# Tuning a Minibinder Against a Plant Phosphoric Monoester Hydrolase

The starting design is a 67-residue minibinder that sits with its second and fourth helices against the target, a phosphoric monoester hydrolase from flowering plants (Mesangiospermae).

Target sequence: MDRSDDLYKERMAVLLKAVYATKYVKDDNVPSQIEEGLYLGSVGAANNKTLLKSLNITHILTVASSLPPAHPNDFTYKIVDIPDRKEVNIAQFFDDCFNFINDATKTGAVLVHCFVGRSRSVTIVVAYLMKKHRMSASEALSLVKSKRSVAAPNSGFMLQLHNYEKCFSGISSFI

Starting binder: MTKEEIVAKVLKMAAEGKVGESDEYFDLLYKIFSDPEILEEFRKELRKYFSKEDTEKLIEEFREALQ

Predicted starting complex, target first:
Amino acid sequence: MDRSDDLYKERMAVLLKAVYATKYVKDDNVPSQIEEGLYLGSVGAANNKTLLKSLNITHILTVASSLPPAHPNDFTYKIVDIPDRKEVNIAQFFDDCFNFINDATKTGAVLVHCFVGRSRSVTIVVAYLMKKHRMSASEALSLVKSKRSVAAPNSGFMLQLHNYEKCFSGISSFI
Amino acid sequence: MTKEEIVAKVLKMAAEGKVGESDEYFDLLYKIFSDPEILEEFRKELRKYFSKEDTEKLIEEFREALQ
């Protein structure tokens, strides 16, 4: 075979493999139930309107950069438009997201999601569980991993979750 | 990040097989398809390696994978 033809085909195969991997992550379309009324998942789960309706999901919390609502007429959305980077201040959103989730679970259910359902959405759910149930970051993350094994917040988000623990200890700080 | 940096990083991550390891790949790929100037940069970069026809097929494959 011609060497230039082999390189062309090799590059094409690499990129098509990336396309299939992209589709596979997107096709993860079943949310993980973390507790009654609280679901965690990927963009694929967020797009699965029929399943979301069958689970009585009425609210969607999107924690992802540049991702508009897929079904704006069917669900109540909150959008936290941030990238999955360790230097991002995600903790500034913990209380607003807590209120959104807590309100949603009073009458229905909420899906919290990002693209993969691994880092950003997991961080928000862990923070919610920490405040709601007075869990440590480690306990809350362990619970989430038991329901969704891919859960793995980035290192900066983990630091922010550990700092958030201080809000629930007997030691408070004025800021 | 510039449009050139976004496209370069997406293609690097795709070539290294790191698609399932990072939400950042998806963040950047969505930016490519939501901004015509970034999409044109993506097309231009692919044209360095592929025919016009194959470039458009690849772009459409990526777009479909995100839907």
């Amino acid at each position: 075979m011609d060497r230039s033809d082999d390189l062309y085909k090799e590059r094409m195969a690499v990129l098509l493999k990336a396309v299939y991997a992209t589709k596979y992550v997107k096709d993860d379309n079943v949310p993980s139930q973390i507790e009654e009324g609280l679901y965690l998942g990927s963009v694929g789960a967020a797009n699965n309107k029929t399943l979301l309706k069958s689970l009585n999901i009425t609210h969607i919390l999107t924690v992802a950069s540049s991702l508009p609502p897929a079904h704006p007429n069917d669900f109540t959305y909150k959008i936290v438009d941030i990238p999955d980077r360790k230097e991002v201040n995600i903790a500034q959103f913990f209380d607003d997201c807590f209120n959104f989730i807590n309100d949603a679970t009073k009458t229905g259910a909420v899906l919290v999601h990002c693209f993969v359902g691994r880092s950003r959405s997991v961080t928000i759910v862990v923070a919610y569980l920490m405040k709601k149930h007075r869990m440590s970051a480690s306990e809350a993350l362990s619970l989430v991993k038991s329901k969704r094994s891919v859960a793995a917040p980035n290192s900066g988000f983990m630091l922010q979750l550990h700092n958030y623990e201080k809000c629930f200890s007997g030691i408070s700080s004025f800021i | 990040m510039t449009k050139e940096e976004i496209v370069a990083k997406v293609l690097k991550m795709a070539a290294e097989g790191k698609v399932g390891e990072s939400d950042e790949y998806f963040d950047l790929l969505y930016k490519i398809f939501s901004d015509p100037e970034i999409l044109e940069e993506f097309r231009k970069e692919l044209r360095k390696y592929f025919s016009k026809e194959d470039t458009e097929k690849l772009i459409e494959e990526f777009r479909e994978a995100l839907q």

On binder helix 2, Asp23 and Asp27 form salt bridges with target Arg120, and Glu24 pairs with target Arg85. Binder Phe26 and Tyr30 lie against target Phe115, in the loop running from Cys114 to Ser119. Binder Phe50, Leu58, Phe62 and Ala65 follow a target helix from Tyr8 to Lys23.

All structures and effects on binding described here come from computation, and none has been measured. Each step introduces one or more mutations into the reference, meaning the best design so far.

## Step 1: Tyr25 to Asn and Phe26 to Tyr

Does this variant retain less predicted affinity than the reference?

Result: Yes, far less, so neither mutation is kept. In the reference, binder Tyr25 hydrogen-bonds to target Thr22, and binder Phe26 rests among target Thr22, Val25, Phe115 and Val116. The variant cannot be placed reliably on the target. Asn may be too short for the hydrogen bond, or a hydroxyl may suit the largely nonpolar patch poorly, but the two effects cannot be separated.

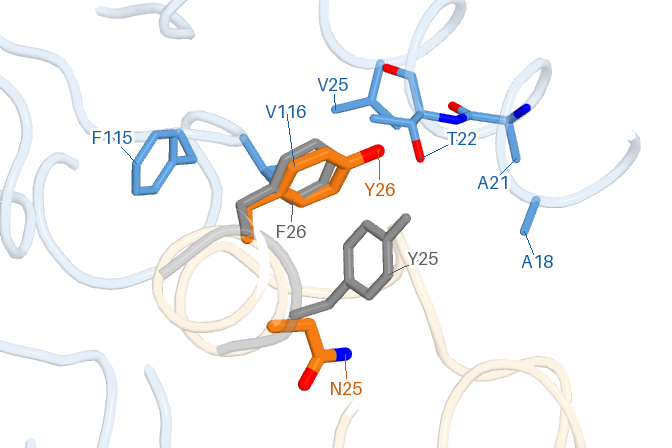
Tyr25 to Asn and Phe26 to Tyr, overlaid on the reference pose near target Thr22, Val25, Phe115 and Val116, with old side chains gray, new ones orange and target residues blue. Here and below, any dashes link polar atoms that lie close in one sampled model; the text goes by what most predictions agree on, which may be fewer bonds.

## Step 2: Tyr30 to Ser

Which word fits this variant's modelled binding: stronger or weaker?

Result: Neither; it is about equal, and the reference stands. Binder Tyr30 lies against target Leu67 and Phe115. Ser gives up Leu67 but keeps Phe115 and hydrogen-bonds to the backbone of target Ser66. Binder Glu61 also gains a salt bridge with target Lys23, so polar gains may balance the lost packing.

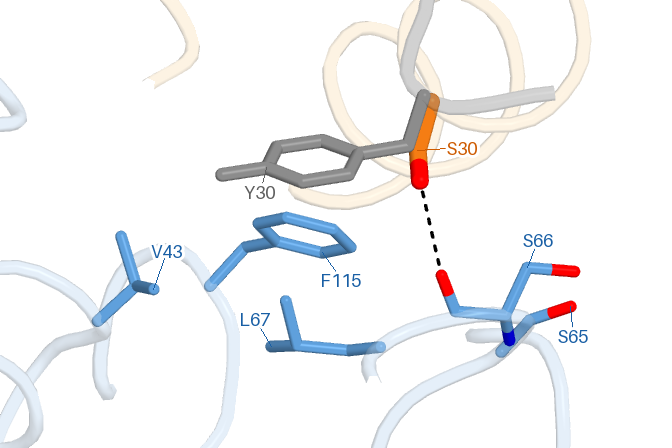
Tyr30 to Ser, with target Ser66, Leu67 and Phe115.

## Step 3: Glu61 to Thr and Gln67 to Asn

Would dropping this pair mean missing a better predicted binder?

Result: No, it is predicted to bind about the same and is left behind. Binder residue 61 still touches target Val19, and binder residue 67 still bonds to target Lys26 through its backbone, which needs no particular side chain. Elsewhere, binder Glu21 gains a backbone hydrogen bond to target Arg118, while binder Leu58 loses touch with target Leu16.

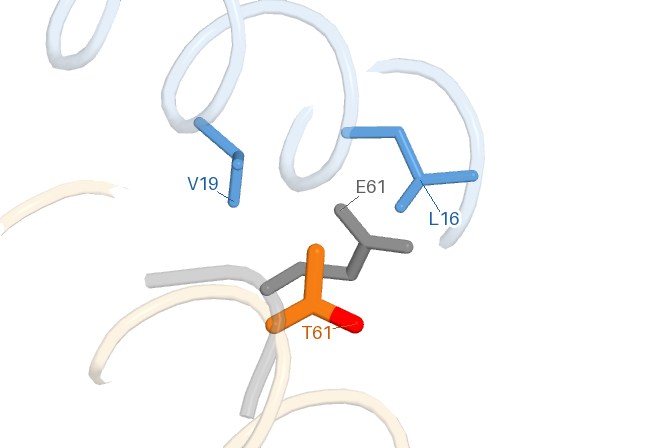
Glu61 to Thr, with target Leu16 and Val19.

## Step 4: Val19 to Ala and Phe26 to Gly

In which direction, if any, does computed binding move with these mutations?

Result: Upward; computed binding improves, and this variant becomes the reference. Binder Ala19 keeps target Ala18 but loses target Ala21. Binder Gly26 gives up the ring's packing and only grazes target Phe115.

Meanwhile, binder Asp23 gains contact with target Cys114 and hydrogen bonds to target Arg120 and the Phe115 backbone, although binder Asp27 loses its bond to the backbone of target Asp84. Removing bulk may let helix 2 settle against the loop, but neither mutation can be credited alone.

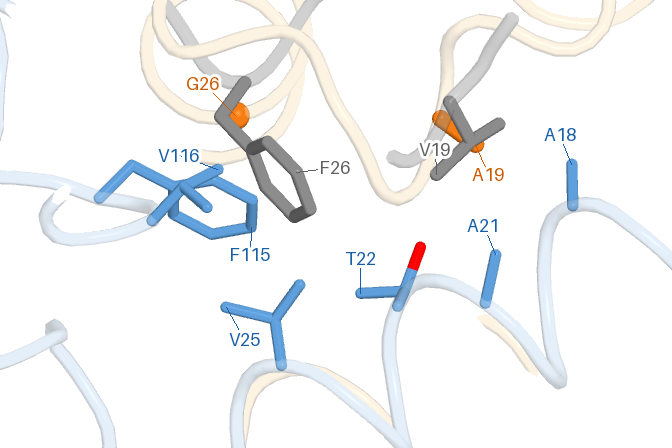
Val19 to Ala and Phe26 to Gly, with target Ala18, Ala21, Phe115 and Val116.

## Step 5: Gln67 to Thr

Is this mutation a predicted upgrade over the reference?

Result: No, it is a sideways move, and Gln67 stays. The binder's last residue loses its backbone hydrogen bond to target Lys26, and binder Asp23 loses its backbone bond to target Arg120. Neither bond appears to contribute much.

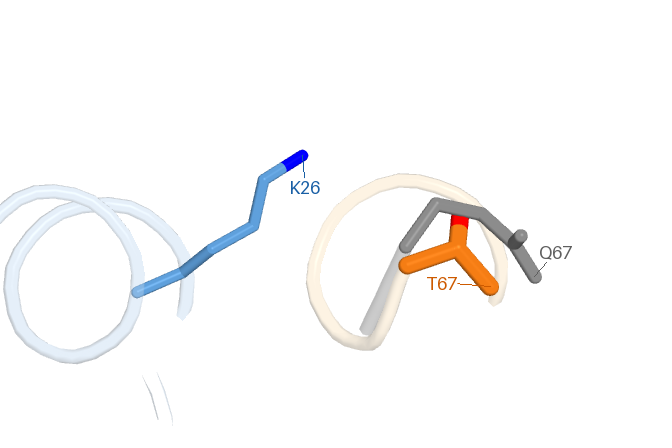
Gln67 to Thr, with target Lys26.

## Step 6: Met1 to Gln

Is this mutation expected to increase affinity for the target?

Result: No, essentially no change is expected, so the reference holds. Binder Met1 only brushes target Arg85, and Gln makes no lasting contact. There is probably little to lose at this end of the chain.

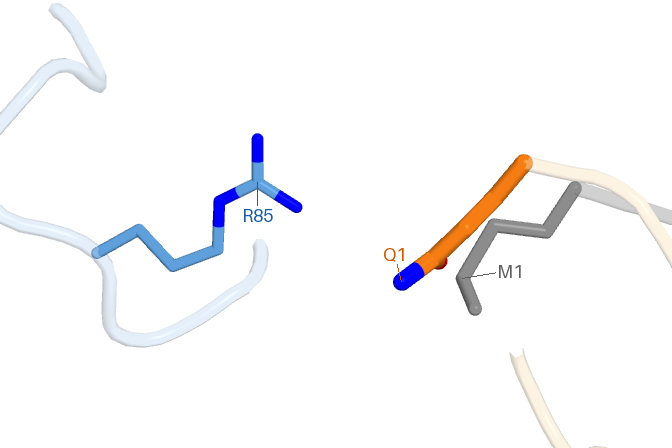
Met1 to Gln, with target Arg85.

## Step 7: Asp23 to Glu and Tyr25 to Phe

Does this variant hold less modelled affinity than the reference?

Result: No, it holds about the same, and the pair is not adopted. Binder Asp23 hydrogen-bonds to the backbone of target Phe115 and Val116. The longer Glu extends that network to target Gly117, Arg118 and Ser119 while keeping the Arg120 salt bridge. Binder Phe25, lacking a hydroxyl, loses the hydrogen bond to target Thr22, which binder Leu29 now touches. A gain at one position may cancel a loss at the other.

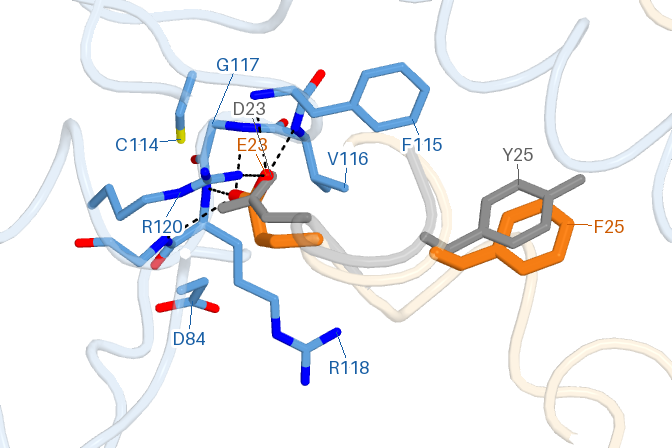
Asp23 to Glu and Tyr25 to Phe, with target Asp84 and Cys114 through Arg120.

## Step 8: Glu24 to Ile

Is this variant's predicted binding stronger or weaker?

Result: Weaker, so Glu24 is retained. Its salt bridge with target Arg85 gives way to contact between Ile and target Asp84, a nonpolar group against a charged one. Binder Asp23 also loses its contact with target Cys114 and its backbone bond to target Arg120. The missing charge pair is a likely cause.

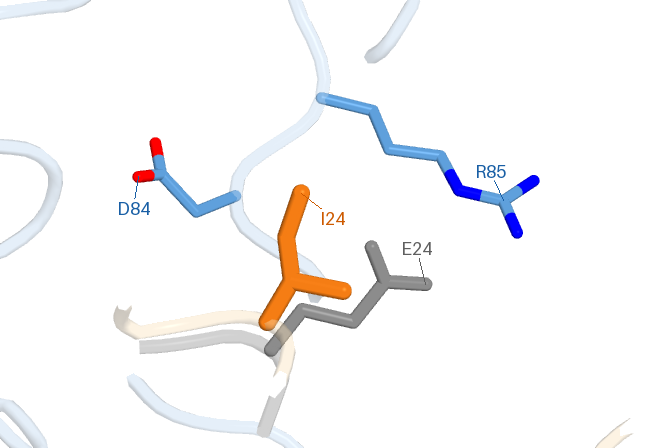
Glu24 to Ile, with target Asp84 and Arg85.

## Step 9: Tyr25 to Glu

Would passing over this mutation sacrifice a gain in predicted binding?

Result: No, predicted binding declines, and Tyr25 stays. Glu loses the hydrogen bond to target Thr22 and scarcely reaches target Ala18. Phe lacks that bond too, which suggests that the position benefits from both tyrosine's reach and its hydroxyl.

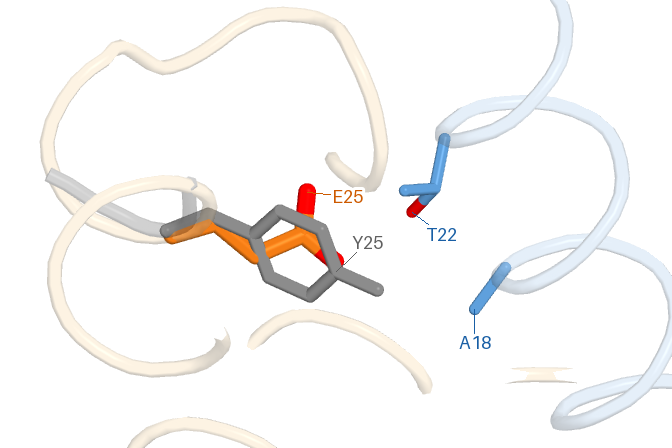
Tyr25 to Glu, with target Ala18 and Thr22.

## Step 10: Asp23 to Glu

Which way, if at all, does this mutation shift modelled binding?

Result: Upward; modelled binding improves, and Glu23 enters the reference. It again adds hydrogen bonds to the backbone of target Gly117, Arg118 and Ser119, and it keeps the salt bridge with target Arg120. Its charge also no longer sits close to that of target Asp84.

The extra methylene seems to carry the carboxylate into the loop, where backbone NH groups can cradle an anion. Since this variant differs from that of step 7 only in keeping binder Tyr25, Phe appears to mask the benefit there.

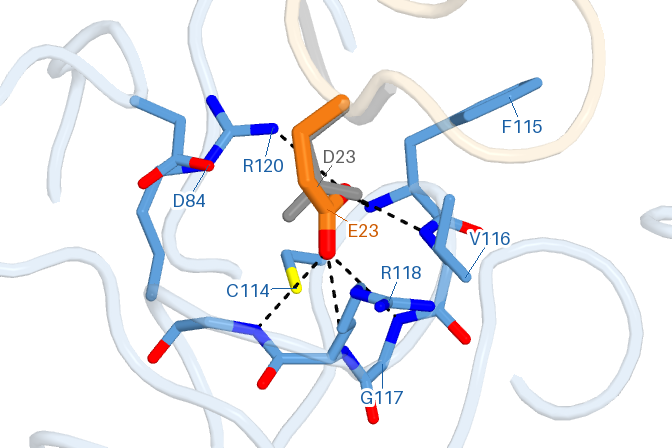
Asp23 to Glu, with target Asp84 and Cys114 through Arg120.

## Step 11: Glu23 to Gln and Leu58 to Val

Is this pair an upgrade in computed binding?

Result: No, it is a steep downgrade and is discarded. In the reference, binder Glu23 engages the target loop and Arg120, while binder Leu58 nestles against target Met12, Leu15 and Leu16. No dependable bound arrangement emerges for the variant. Gln removes the charge and Val shortens a hydrophobic side chain, so either or both could be responsible.

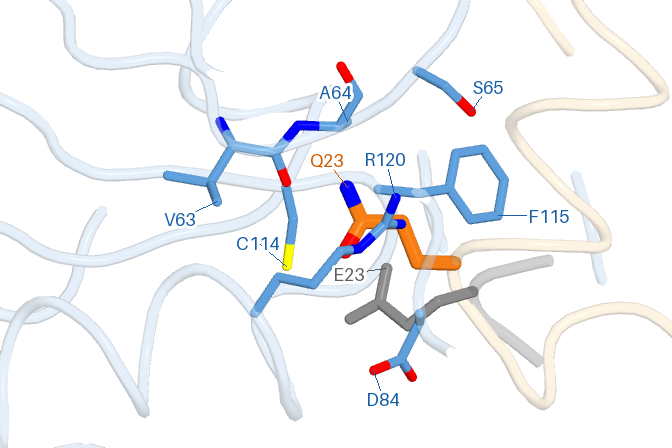
Glu23 to Gln, overlaid on the reference pose near target Asp84, Cys114, Phe115 and Arg120.

## Step 12: Gly20 to Glu and Leu66 to Gln

Are these mutations expected to raise affinity?

Result: No, a large decrease is expected, and the reference is unchanged. Binder Gly20 skims target Ala21, Val25 and Val116, and binder Leu66 bonds to target Lys26 through its backbone. These light contacts do not explain so large a fall, and the variant's placement is uncertain. One possibility is that a charged side chain fits badly beside those nonpolar residues.

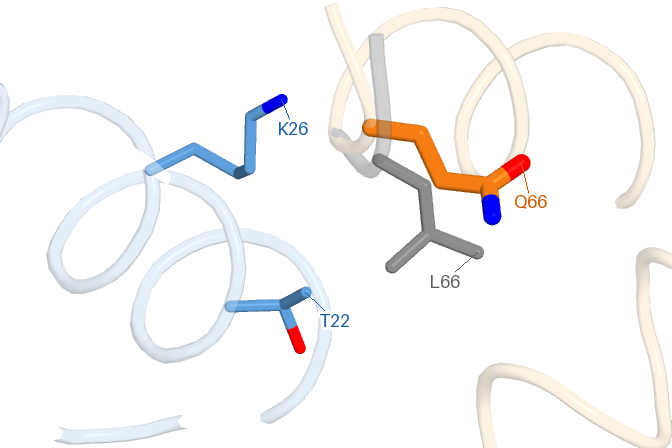
Leu66 to Gln, overlaid on the reference pose near target Thr22 and Lys26.

## Step 13: Glu61 to Leu and Ala65 to Leu

Does this variant keep less predicted affinity than the reference?

Result: No, it has more and becomes the new reference. Binder Leu61 meets target Val19 as Glu does, but with a wholly nonpolar side chain. Binder Leu65 keeps target Thr22 and Lys23, reaches target Val19, and takes over the backbone bond to target Lys26 from binder Leu66. Binder Leu11 loses contact with target Leu15. Better hydrophobic cover of target Val19 plausibly explains the gain, though each leucine's share is unknown.

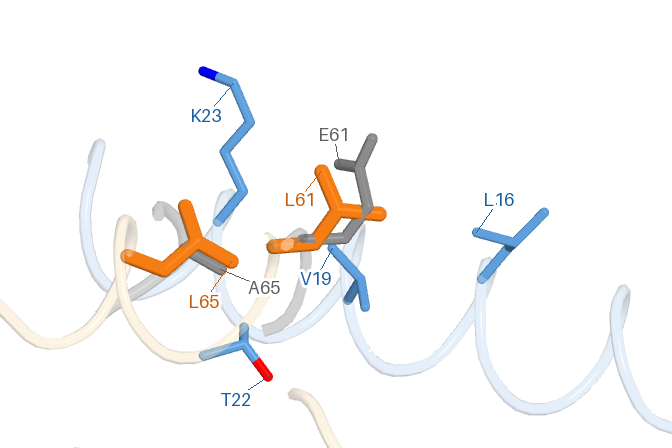
Glu61 to Leu and Ala65 to Leu, with target Leu16, Val19, Thr22 and Lys23.

## Step 14: Tyr30 to Arg and Leu66 to Ile

Stronger or weaker: which describes this variant's computed binding?

Result: Much weaker, so neither mutation goes forward. In the reference, binder Tyr30 hydrogen-bonds to target Lys26 and leans on target Val43, Leu67 and Phe115, while binder Leu66 has only glancing contacts. The variant yields no trustworthy pose. Ser is tolerated at position 30 in the starting design, so placing a positive charge near a lysine and a nonpolar patch may matter more than losing the ring. A contribution from Ile cannot be excluded.

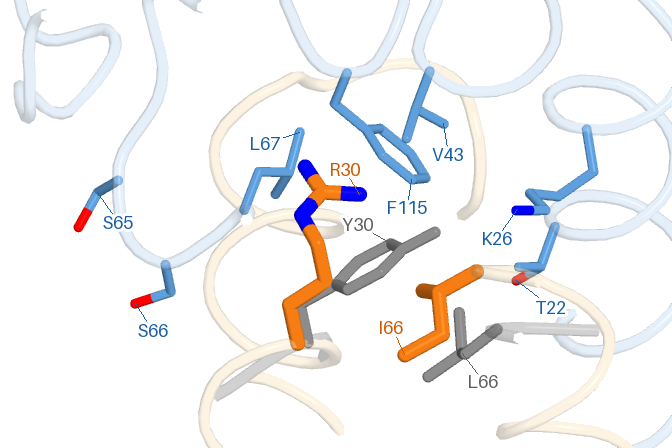
Tyr30 to Arg and Leu66 to Ile, overlaid on the reference pose near target Lys26, Val43, Leu67 and Phe115.

## Step 15: Glu23 to Asp

Would leaving this mutation out mean overlooking a better predicted binder?

Result: No, predicted binding falls, and Glu23 remains. Asp keeps the salt bridge with target Arg120 but loses target Cys114 and the backbone bond to target Gly117, and its charge again lies near target Asp84. This mirrors step 10 and supports the inference that side-chain length matters here.

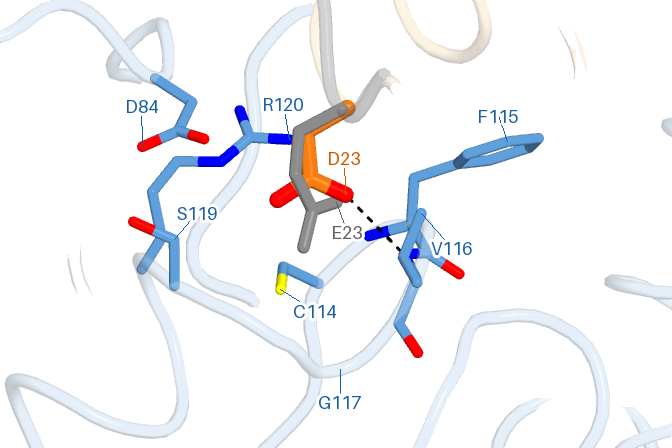
Glu23 to Asp, with target Asp84, Cys114, Gly117 and Arg120.

## The final design

The best design overall comes from step 13 and is predicted to bind far better than the start. It carries Val19 to Ala, Asp23 to Glu, Phe26 to Gly, Glu61 to Leu and Ala65 to Leu.

Final binder: MTKEEIVAKVLKMAAEGKAGESEEYGDLLYKIFSDPEILEEFRKELRKYFSKEDTEKLIELFRELLQ

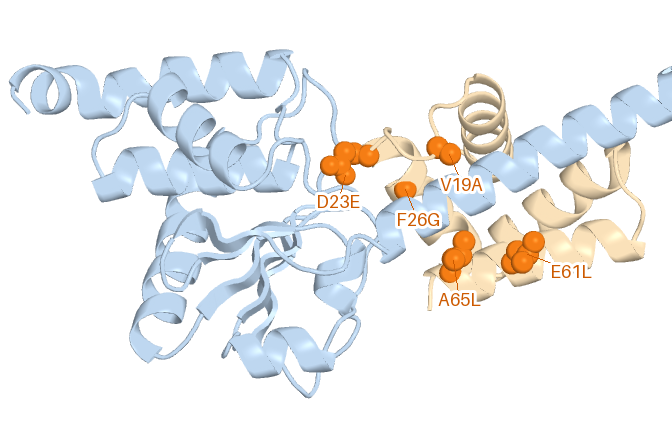
The whole final complex, with the target pale blue, the binder pale orange and side chains that differ from the start as orange spheres.

## What this target wants from a binder

The predictions favor Glu at binder position 23, long enough to reach the backbone of target Phe115 through Gly117 while pairing with Arg120. They also favor an acid at binder position 24, facing target Arg85, and Tyr at 25, bonding to target Thr22. Binder Asp27 supplies another salt bridge to target Arg120 but is never varied. Small residues at binder positions 19 and 26 are favored as a pair.

Along the target helix, the predictions favor hydrophobic cover, with leucines at binder positions 61 and 65 together joining Phe50, Leu58 and Phe62. The mutations tried at the binder's two terminal residues make little difference.

The predictions argue against Asp at binder position 23, Ile at 24, and Glu or probably Phe at 25. The largest predicted losses all come from paired mutations, so they warrant caution without fixing blame: Asn25 with Tyr26, Gln23 with Val58, Glu20 with Gln66, and Arg30 with Ile66 are the binder combinations to avoid.